Engineer: The target is hydroxymethylglutaryl-CoA reductase from the TACK group, possibly a single domain of it.

Target sequence: MAIPYVKGSLKNIDKDGDGVPDHIQFKLVNHIGSGSVYVSRVQVLVNGEDLTENTTFKIGDSPPRPAKAPGYVSSNYGDEILVEIKHNGKIGPGRHKIKLAVESSFGPYVLEFEDTI

Starting minibinder: QKFDASKLSPKEVAEVKKAIAKLKAEGALSKEEVLEVGKLVAKMEGDDELVERLSSAEKRKKMSSQEIFELQWNLMSNIDAIEKALNQ

Structure prediction before any mutation:
Amino acid sequence: MAIPYVKGSLKNIDKDGDGVPDHIQFKLVNHIGSGSVYVSRVQVLVNGEDLTENTTFKIGDSPPRPAKAPGYVSSNYGDEILVEIKHNGKIGPGRHKIKLAVESSFGPYVLEFEDTI
Amino acid sequence: QKFDASKLSPKEVAEVKKAIAKLKAEGALSKEEVLEVGKLVAKMEGDDELVERLSSAEKRKKMSSQEIFELQWNLMSNIDAIEKALNQ
């Protein structure tokens, strides 16, 4: 995978502090190289449900940005990419399938992975 | 249609197939592999200008990190179409 998933990084997060997880979080790594690309959006599916509207990603030390928002994305080789998805209730326990479909100026790129919580 | 495998020798076809298998298994190619495979894919595309830019070690040193990033992204984005062309 040119953008590999960090195994074991998929987890539930309780960001609003109400005792119920309200986000899903996982990590990817940039193994493509150092460069910039115009990304029109990143589609995000969790177990087949489209949660793109609820997703942000953060590359290295840059601020988080919405997955649906178009823009230039810059990254160095080895940058960690943090993905957070607002989710109605917790996900799991069990096996979950994640799909990201990147729409970019250099063409599409799709990654899929599964993990357990 | 985008990729014409008749532009490559049988040895060159085998090299691209090996690189695709590595990319699928390991997720990335080294810089040197991206440059060599990028030349072969450029031949398949009929991009004579890019083939010339990738034709020697000296010319490849002029490729920026951005250009190498673009070559790998283009390879990843077209991996199925390239494979289809190689297997015809």

Analyst: All structures and effects on binding here are computed by a model, not measured.

Engineer: The first candidate changes the binder's Leu23 to Glu and Phe69 to Tyr. What happens?

Analyst: Predicted affinity falls sharply. Phe69, in helix 5, originally lies against the target's Ile32 to Gly35 stretch, Val37 and Phe106, while Leu23, in helix 1, only grazes target Met1. An added hydroxyl may suit that largely nonpolar patch poorly, but the candidate has no reliable placement, and either replacement could be responsible.

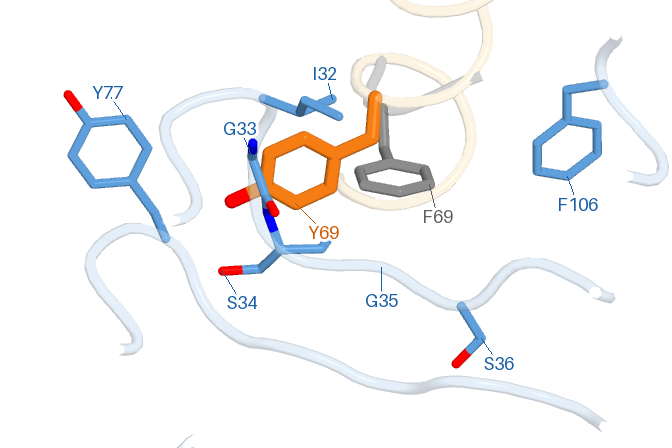
Phe69 to Tyr overlaid on the earlier pose near target Ile32 to Ser36 and Phe106, with the old side chain gray, the new one orange and target residues blue. Here and below, any dashes link polar atoms that lie close in one sampled model; the description keeps to bonds found in a majority of the models.

Engineer: What about Gln66 to Tyr, Gln72 to Leu and Trp73 to Leu, all in helix 5?

Analyst: This is expected to be a much weaker binder, with no dependable pose. In the running best, Gln66 and Gln72 hydrogen-bond to the target backbone at Ser36 and Ile32, respectively. Trp73 touches target Ile32, Val37, Val102, Phe106 and Tyr109, and hydrogen-bonds to Ser104 and the Gly107 backbone. Leucine offers neither that broad surface nor a polar group, which may contribute.

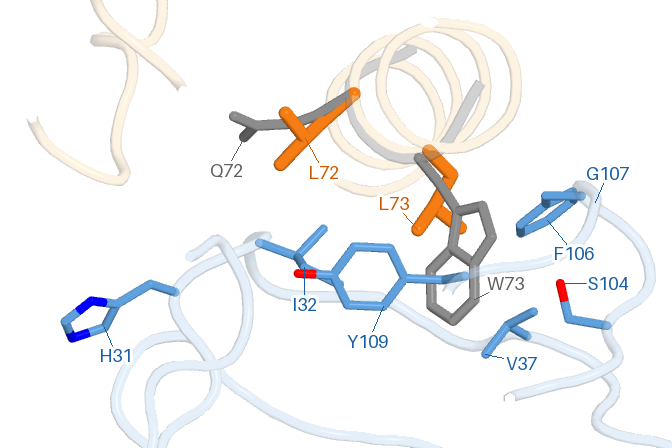
Trp73 to Leu and Gln72 to Leu overlaid on the earlier pose, near target Ile32, Ser104 and Tyr109.

Engineer: And Gln66 to Leu with Phe69 to Gln?

Analyst: Predicted binding is far weaker, and the model cannot settle on a complex. Leucine's side chain cannot make the bond to target Ser36, while glutamine puts a polar amide where a ring meets target Ile32 and Phe106. Either mismatch could matter.

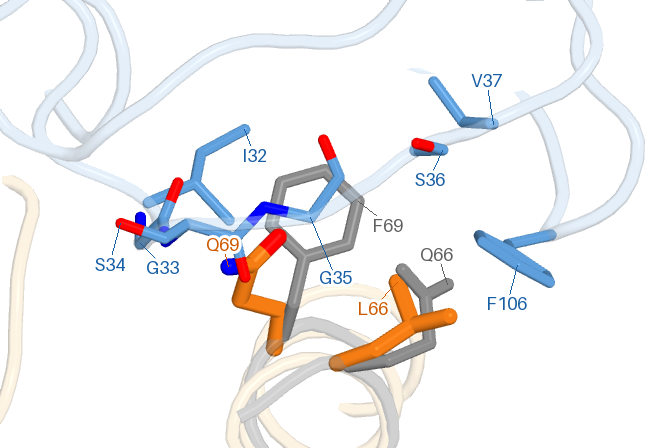
Phe69 to Gln and Gln66 to Leu overlaid on the earlier pose, near target Ile32 to Val37.

Engineer: How do Leu23 to Thr, Gln66 to Arg and Gln72 to Asn fare?

Analyst: They are predicted to be strongly deleterious together. Arginine and asparagine can still donate hydrogen bonds, but one is longer than glutamine and the other shorter, so they may miss the target backbone. Threonine alters only a marginal contact with target Met1. With no trustworthy pose, the cause stays open.

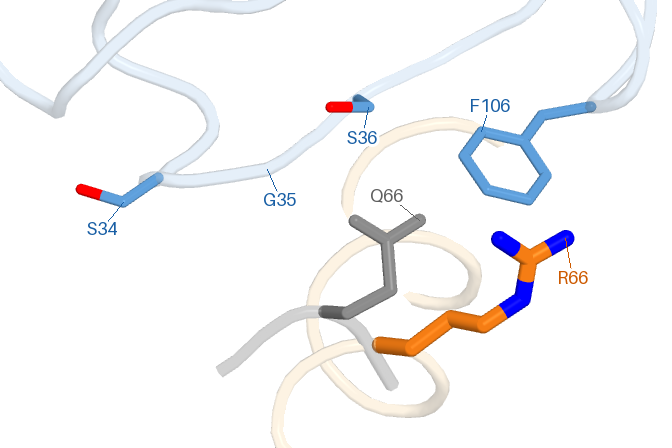
Gln66 to Arg beside target Ser34, Gly35, Ser36 and Phe106.

Engineer: Suppose we change Phe69 to Val and Ser77 to Leu.

Analyst: Predicted affinity falls steeply, and the binder's position becomes uncertain. Ser77, in helix 5, normally nestles against target Gly107 and Pro108 and hydrogen-bonds to the Pro108 backbone. Leucine adds bulk there and removes the hydroxyl, while valine probably covers too little of Phe69's patch.

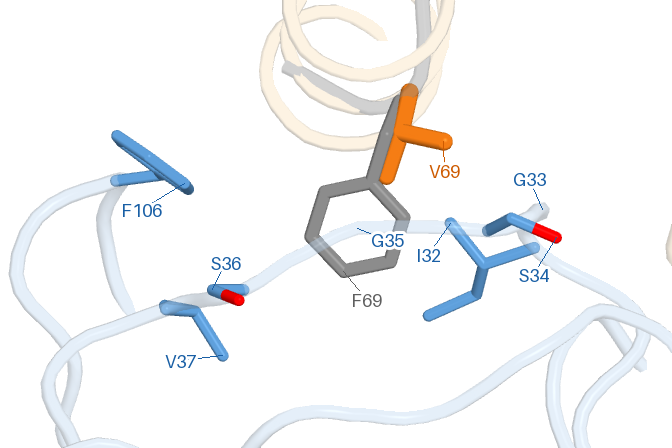
Phe69 to Val overlaid on the earlier pose, near target Ile32 to Val37 and Phe106.

Engineer: What comes of Gln66 to Met and Phe69 to Trp?

Analyst: A much weaker binder is expected, without a convincing pose. Tryptophan stays aromatic but may fit poorly against target Gly33 and Gly35, where the surface is backbone. Methionine resembles glutamine in length but lacks its amide for bonding to target Ser36. Their effects cannot be separated.

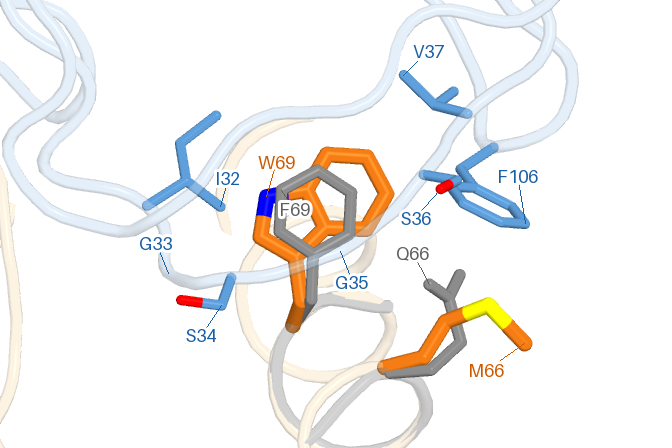
Phe69 to Trp and Gln66 to Met overlaid on the earlier pose, near target Ile32 to Val37.

Engineer: Take Ser65 to Tyr, Phe69 to Gln and Glu70 to Phe.

Analyst: The combination is predicted to be highly deleterious. In the running best's helix 5, Ser65 skims target Ser34 and Glu70 leans on target Phe106. New rings at these positions apparently cannot make up for removing Phe69, and may do harm themselves. No reliable complex emerges to distinguish these possibilities.

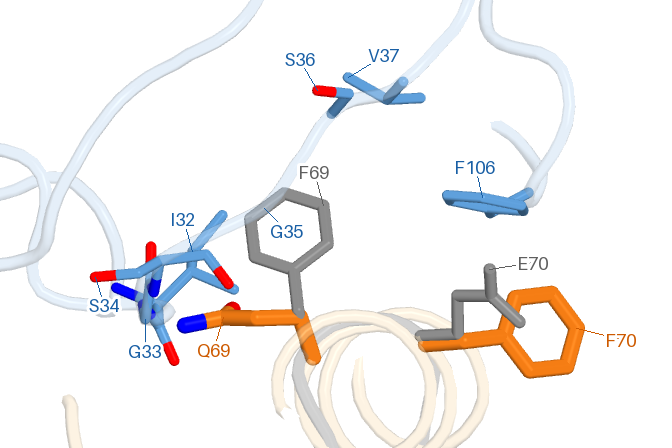
Phe69 to Gln and Glu70 to Phe overlaid on the earlier pose, near target Ile32 to Val37 and Phe106.

Engineer: And Phe69 to Leu, Gln72 to Asn and Ser77 to Leu?

Analyst: Predicted binding is much weaker, with no clear docking arrangement. Leu69 remains hydrophobic but lacks a flat face for the target's glycine-rich loop. Asn72 has less reach toward target Ile32, and Leu77 has no hydroxyl for target Pro108. Any of these could contribute.

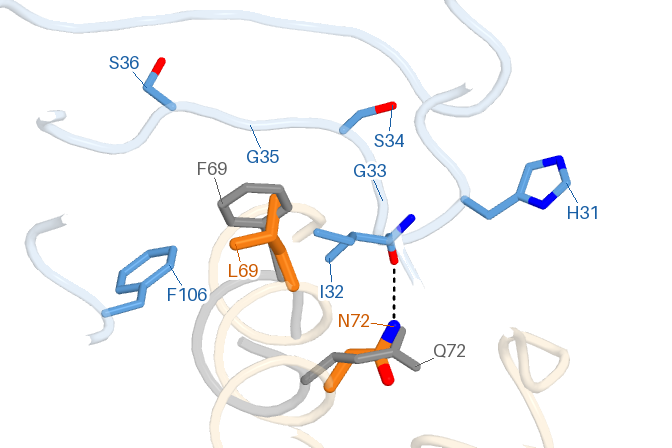
Phe69 to Leu and Gln72 to Asn beside target His31 to Ser36 and Phe106.

Engineer: What about Val34 to Ala, Asp48 to Glu and Gln72 to Phe?

Analyst: Predicted affinity rises substantially, and this becomes the running best. Phe72 gives up the hydrogen bond to target Ile32 and instead rests against that residue and target Met1. Ala34, in helix 2, also meets Met1, whereas valine had no consistent contact. Position 48, in helix 3, makes no lasting contact with either side chain.

Engineer: Does anything else shift?

Analyst: The binder's Leu75 and Met76 also reach target Met1, and Trp73 gains target Ile3. Binder Gly27 loses its backbone bond to target Ala2, while binder Ala28 and Met76 leave target His31 and Ile32, respectively. I infer that a hydrophobic cradle for Met1 outweighs these losses, though no single replacement can take the credit.

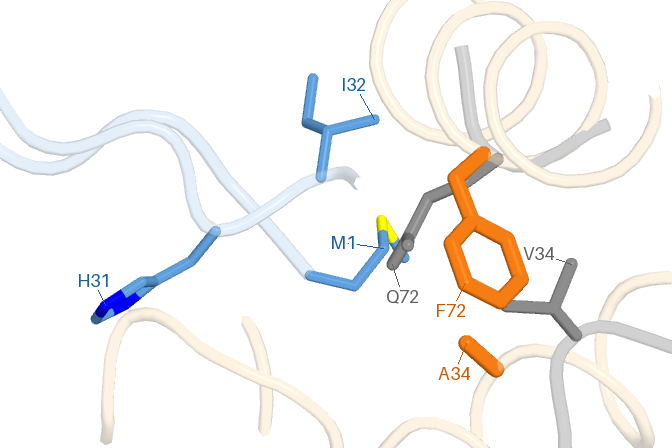
Gln72 to Phe and Val34 to Ala beside target Met1, His31 and Ile32.

Engineer: On that design, what do Asn74 to Gln and Ile79 to Leu do?

Analyst: Predicted binding is stronger, so both join the running best. Both sit in helix 5. Asn74 only brushes target Phe106, whereas the longer glutamine lies against it, a plausible source of the gain. Neither residue at 79 engages the target consistently, but an indirect effect remains possible. Meanwhile, binder Gln66 loses contact with target Gly35, and Trp73 with target Ile3.

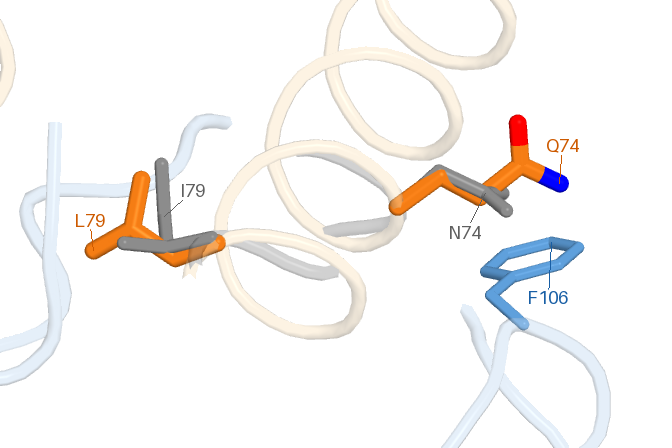
Asn74 to Gln and Ile79 to Leu, shown with target Phe106.

Engineer: Next, Leu23 to Ala, Phe72 to Met and Leu75 to Gly?

Analyst: Predicted affinity falls a long way, and the binder adopts a different pose. Met72 meets target Phe106 instead of Met1 and Ile32. Gly75 loses target Met1, and Ala23 loses its faint contact with target Met1 and Ala2. Dismantling the cradle is a likely explanation, and glycine may also loosen helix 5.

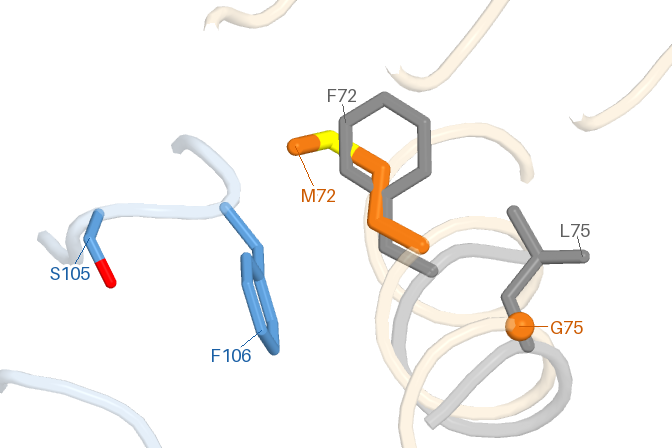
Phe72 to Met and Leu75 to Gly near target Ser105 and Phe106, with the old binder overlaid on the new pose.

Engineer: How about Phe69 to Leu with Ser77 to Asn?

Analyst: This is expected to be a far weaker binder than the running best, and its pose is unresolved. Leucine again removes the ring lying across target Ile32 to Val37. Asparagine is polar like serine, but may be too large for the spot beside target Gly107 and Pro108.

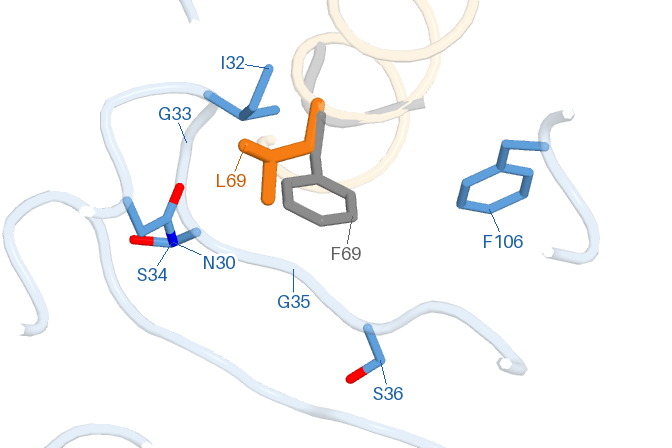
Phe69 to Leu overlaid on the earlier pose, near target Ile32 to Ser36 and Phe106.

Engineer: And Phe69 to Met, Met76 to Phe and Ser77 to Glu?

Analyst: Predicted binding is considerably weaker, with no credible placement. Met76, in helix 5, touches target Met1 and Tyr109, where a rigid ring may fit less well. Met69 trades a flat surface for a flexible chain, and Glu77 brings bulk and charge toward the target's Pro108 backbone. All are suspects.

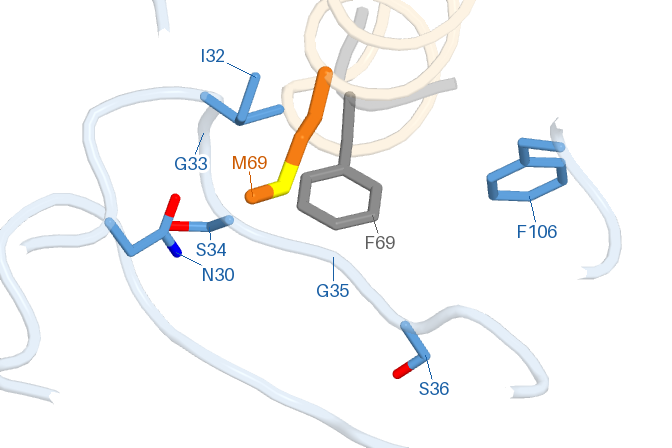
Phe69 to Met overlaid on the earlier pose, near target Ile32 to Ser36 and Phe106.

Engineer: What happens with Ser30 to Asp and Ser65 to Gln?

Analyst: The pair is predicted to be neutral, and the running best stays. Binder position 30 lies in a loop and has no persistent target contact either way. Gln65 just skims target Ser34, as serine does. Both positions seem peripheral enough to accept these polar replacements.

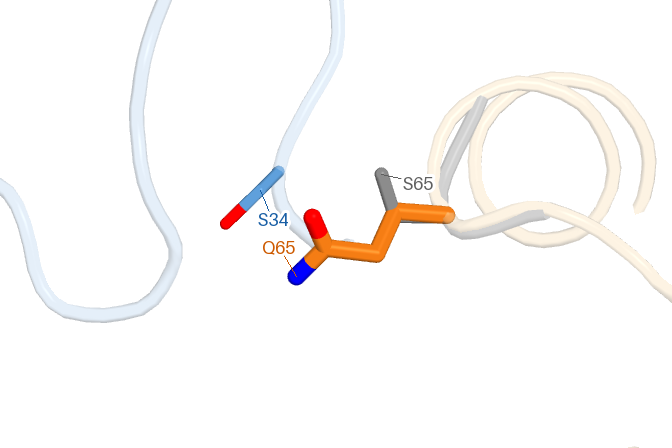
Ser65 to Gln beside target Ser34.

Engineer: Consider Ser65 to Leu, Gln74 to Phe and Ser77 to Asn.

Analyst: Predicted affinity falls markedly, and no dependable complex forms in the model. Phe74 could in principle stack with target Phe106, but no benefit shows here. Leu65 places a nonpolar group at a light contact with target Ser34. Asn77 again disturbs the serine site at target Pro108, though it is not isolated as the cause.

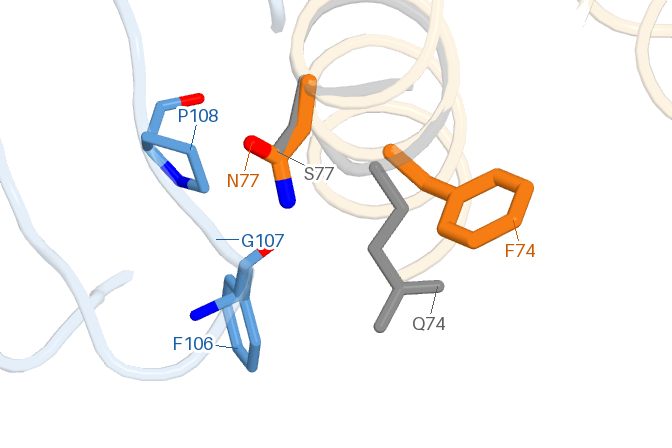
Ser77 to Asn and Gln74 to Phe overlaid on the earlier pose, near target Phe106, Gly107 and Pro108.

Engineer: And Ser65 to Gln with Gln66 to Leu?

Analyst: Together they are predicted to be severely deleterious, leaving the pose uncertain. Since Gln65 is tolerated alongside Asp30, Leu66 is the likelier cause. It removes the amide that bonds to the target's Ser36 backbone, and the poor results with Tyr, Arg and Met there are consistent with a preference for glutamine's geometry.

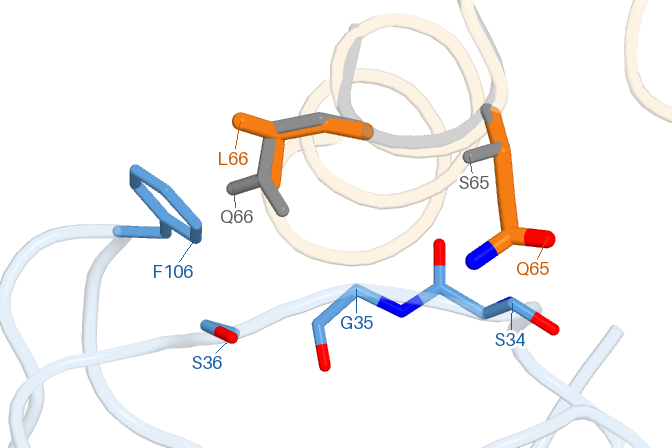
Gln66 to Leu and Ser65 to Gln overlaid on the earlier pose, near target Ser34 to Ser36.

Engineer: Which design is best overall?

Analyst: The one carrying Val34 to Ala, Asp48 to Glu, Gln72 to Phe, Asn74 to Gln and Ile79 to Leu. Its predicted binding is much stronger than the starting design's, and its interface is modelled with confidence.

Final sequence: QKFDASKLSPKEVAEVKKAIAKLKAEGALSKEEALEVGKLVAKMEGDEELVERLSSAEKRKKMSSQEIFELFWQLMSNLDAIEKALNQ

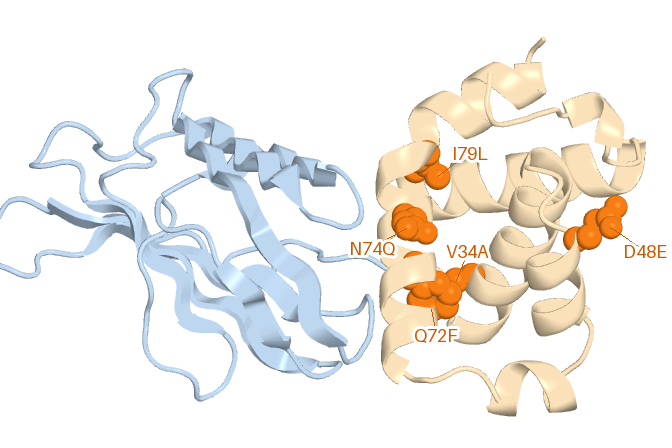
The whole final complex, with the target pale blue, the binder pale orange and the side chains that differ from the start as orange spheres.

Engineer: So what does this target want from a binder?

Analyst: The predictions favor an interface carried by helix 5. Phe69 supplies a flat ring for target Ile32 to Val37 and Phe106, and Trp73 combines broad hydrophobic contact with hydrogen bonds to target Ser104 and Gly107. On either side, Gln66 offers an amide to the target's Ser36 backbone, and Ser77 a small hydroxyl to its Pro108 backbone. The binder's Glu70 and Gln74 lay long side chains against target Phe106.

They also favor a nonpolar cradle for target Met1, made from the binder's Phe72, Leu75, Met76, a small Ala34 and Leu29, which adds a backbone hydrogen bond. Avoid stripping that cradle, enlarging Ser77, or replacing Gln66, Phe69 or Trp73. Every candidate that does so has much weaker predicted binding, although each carries other replacements too, so the individual preferences remain inferences.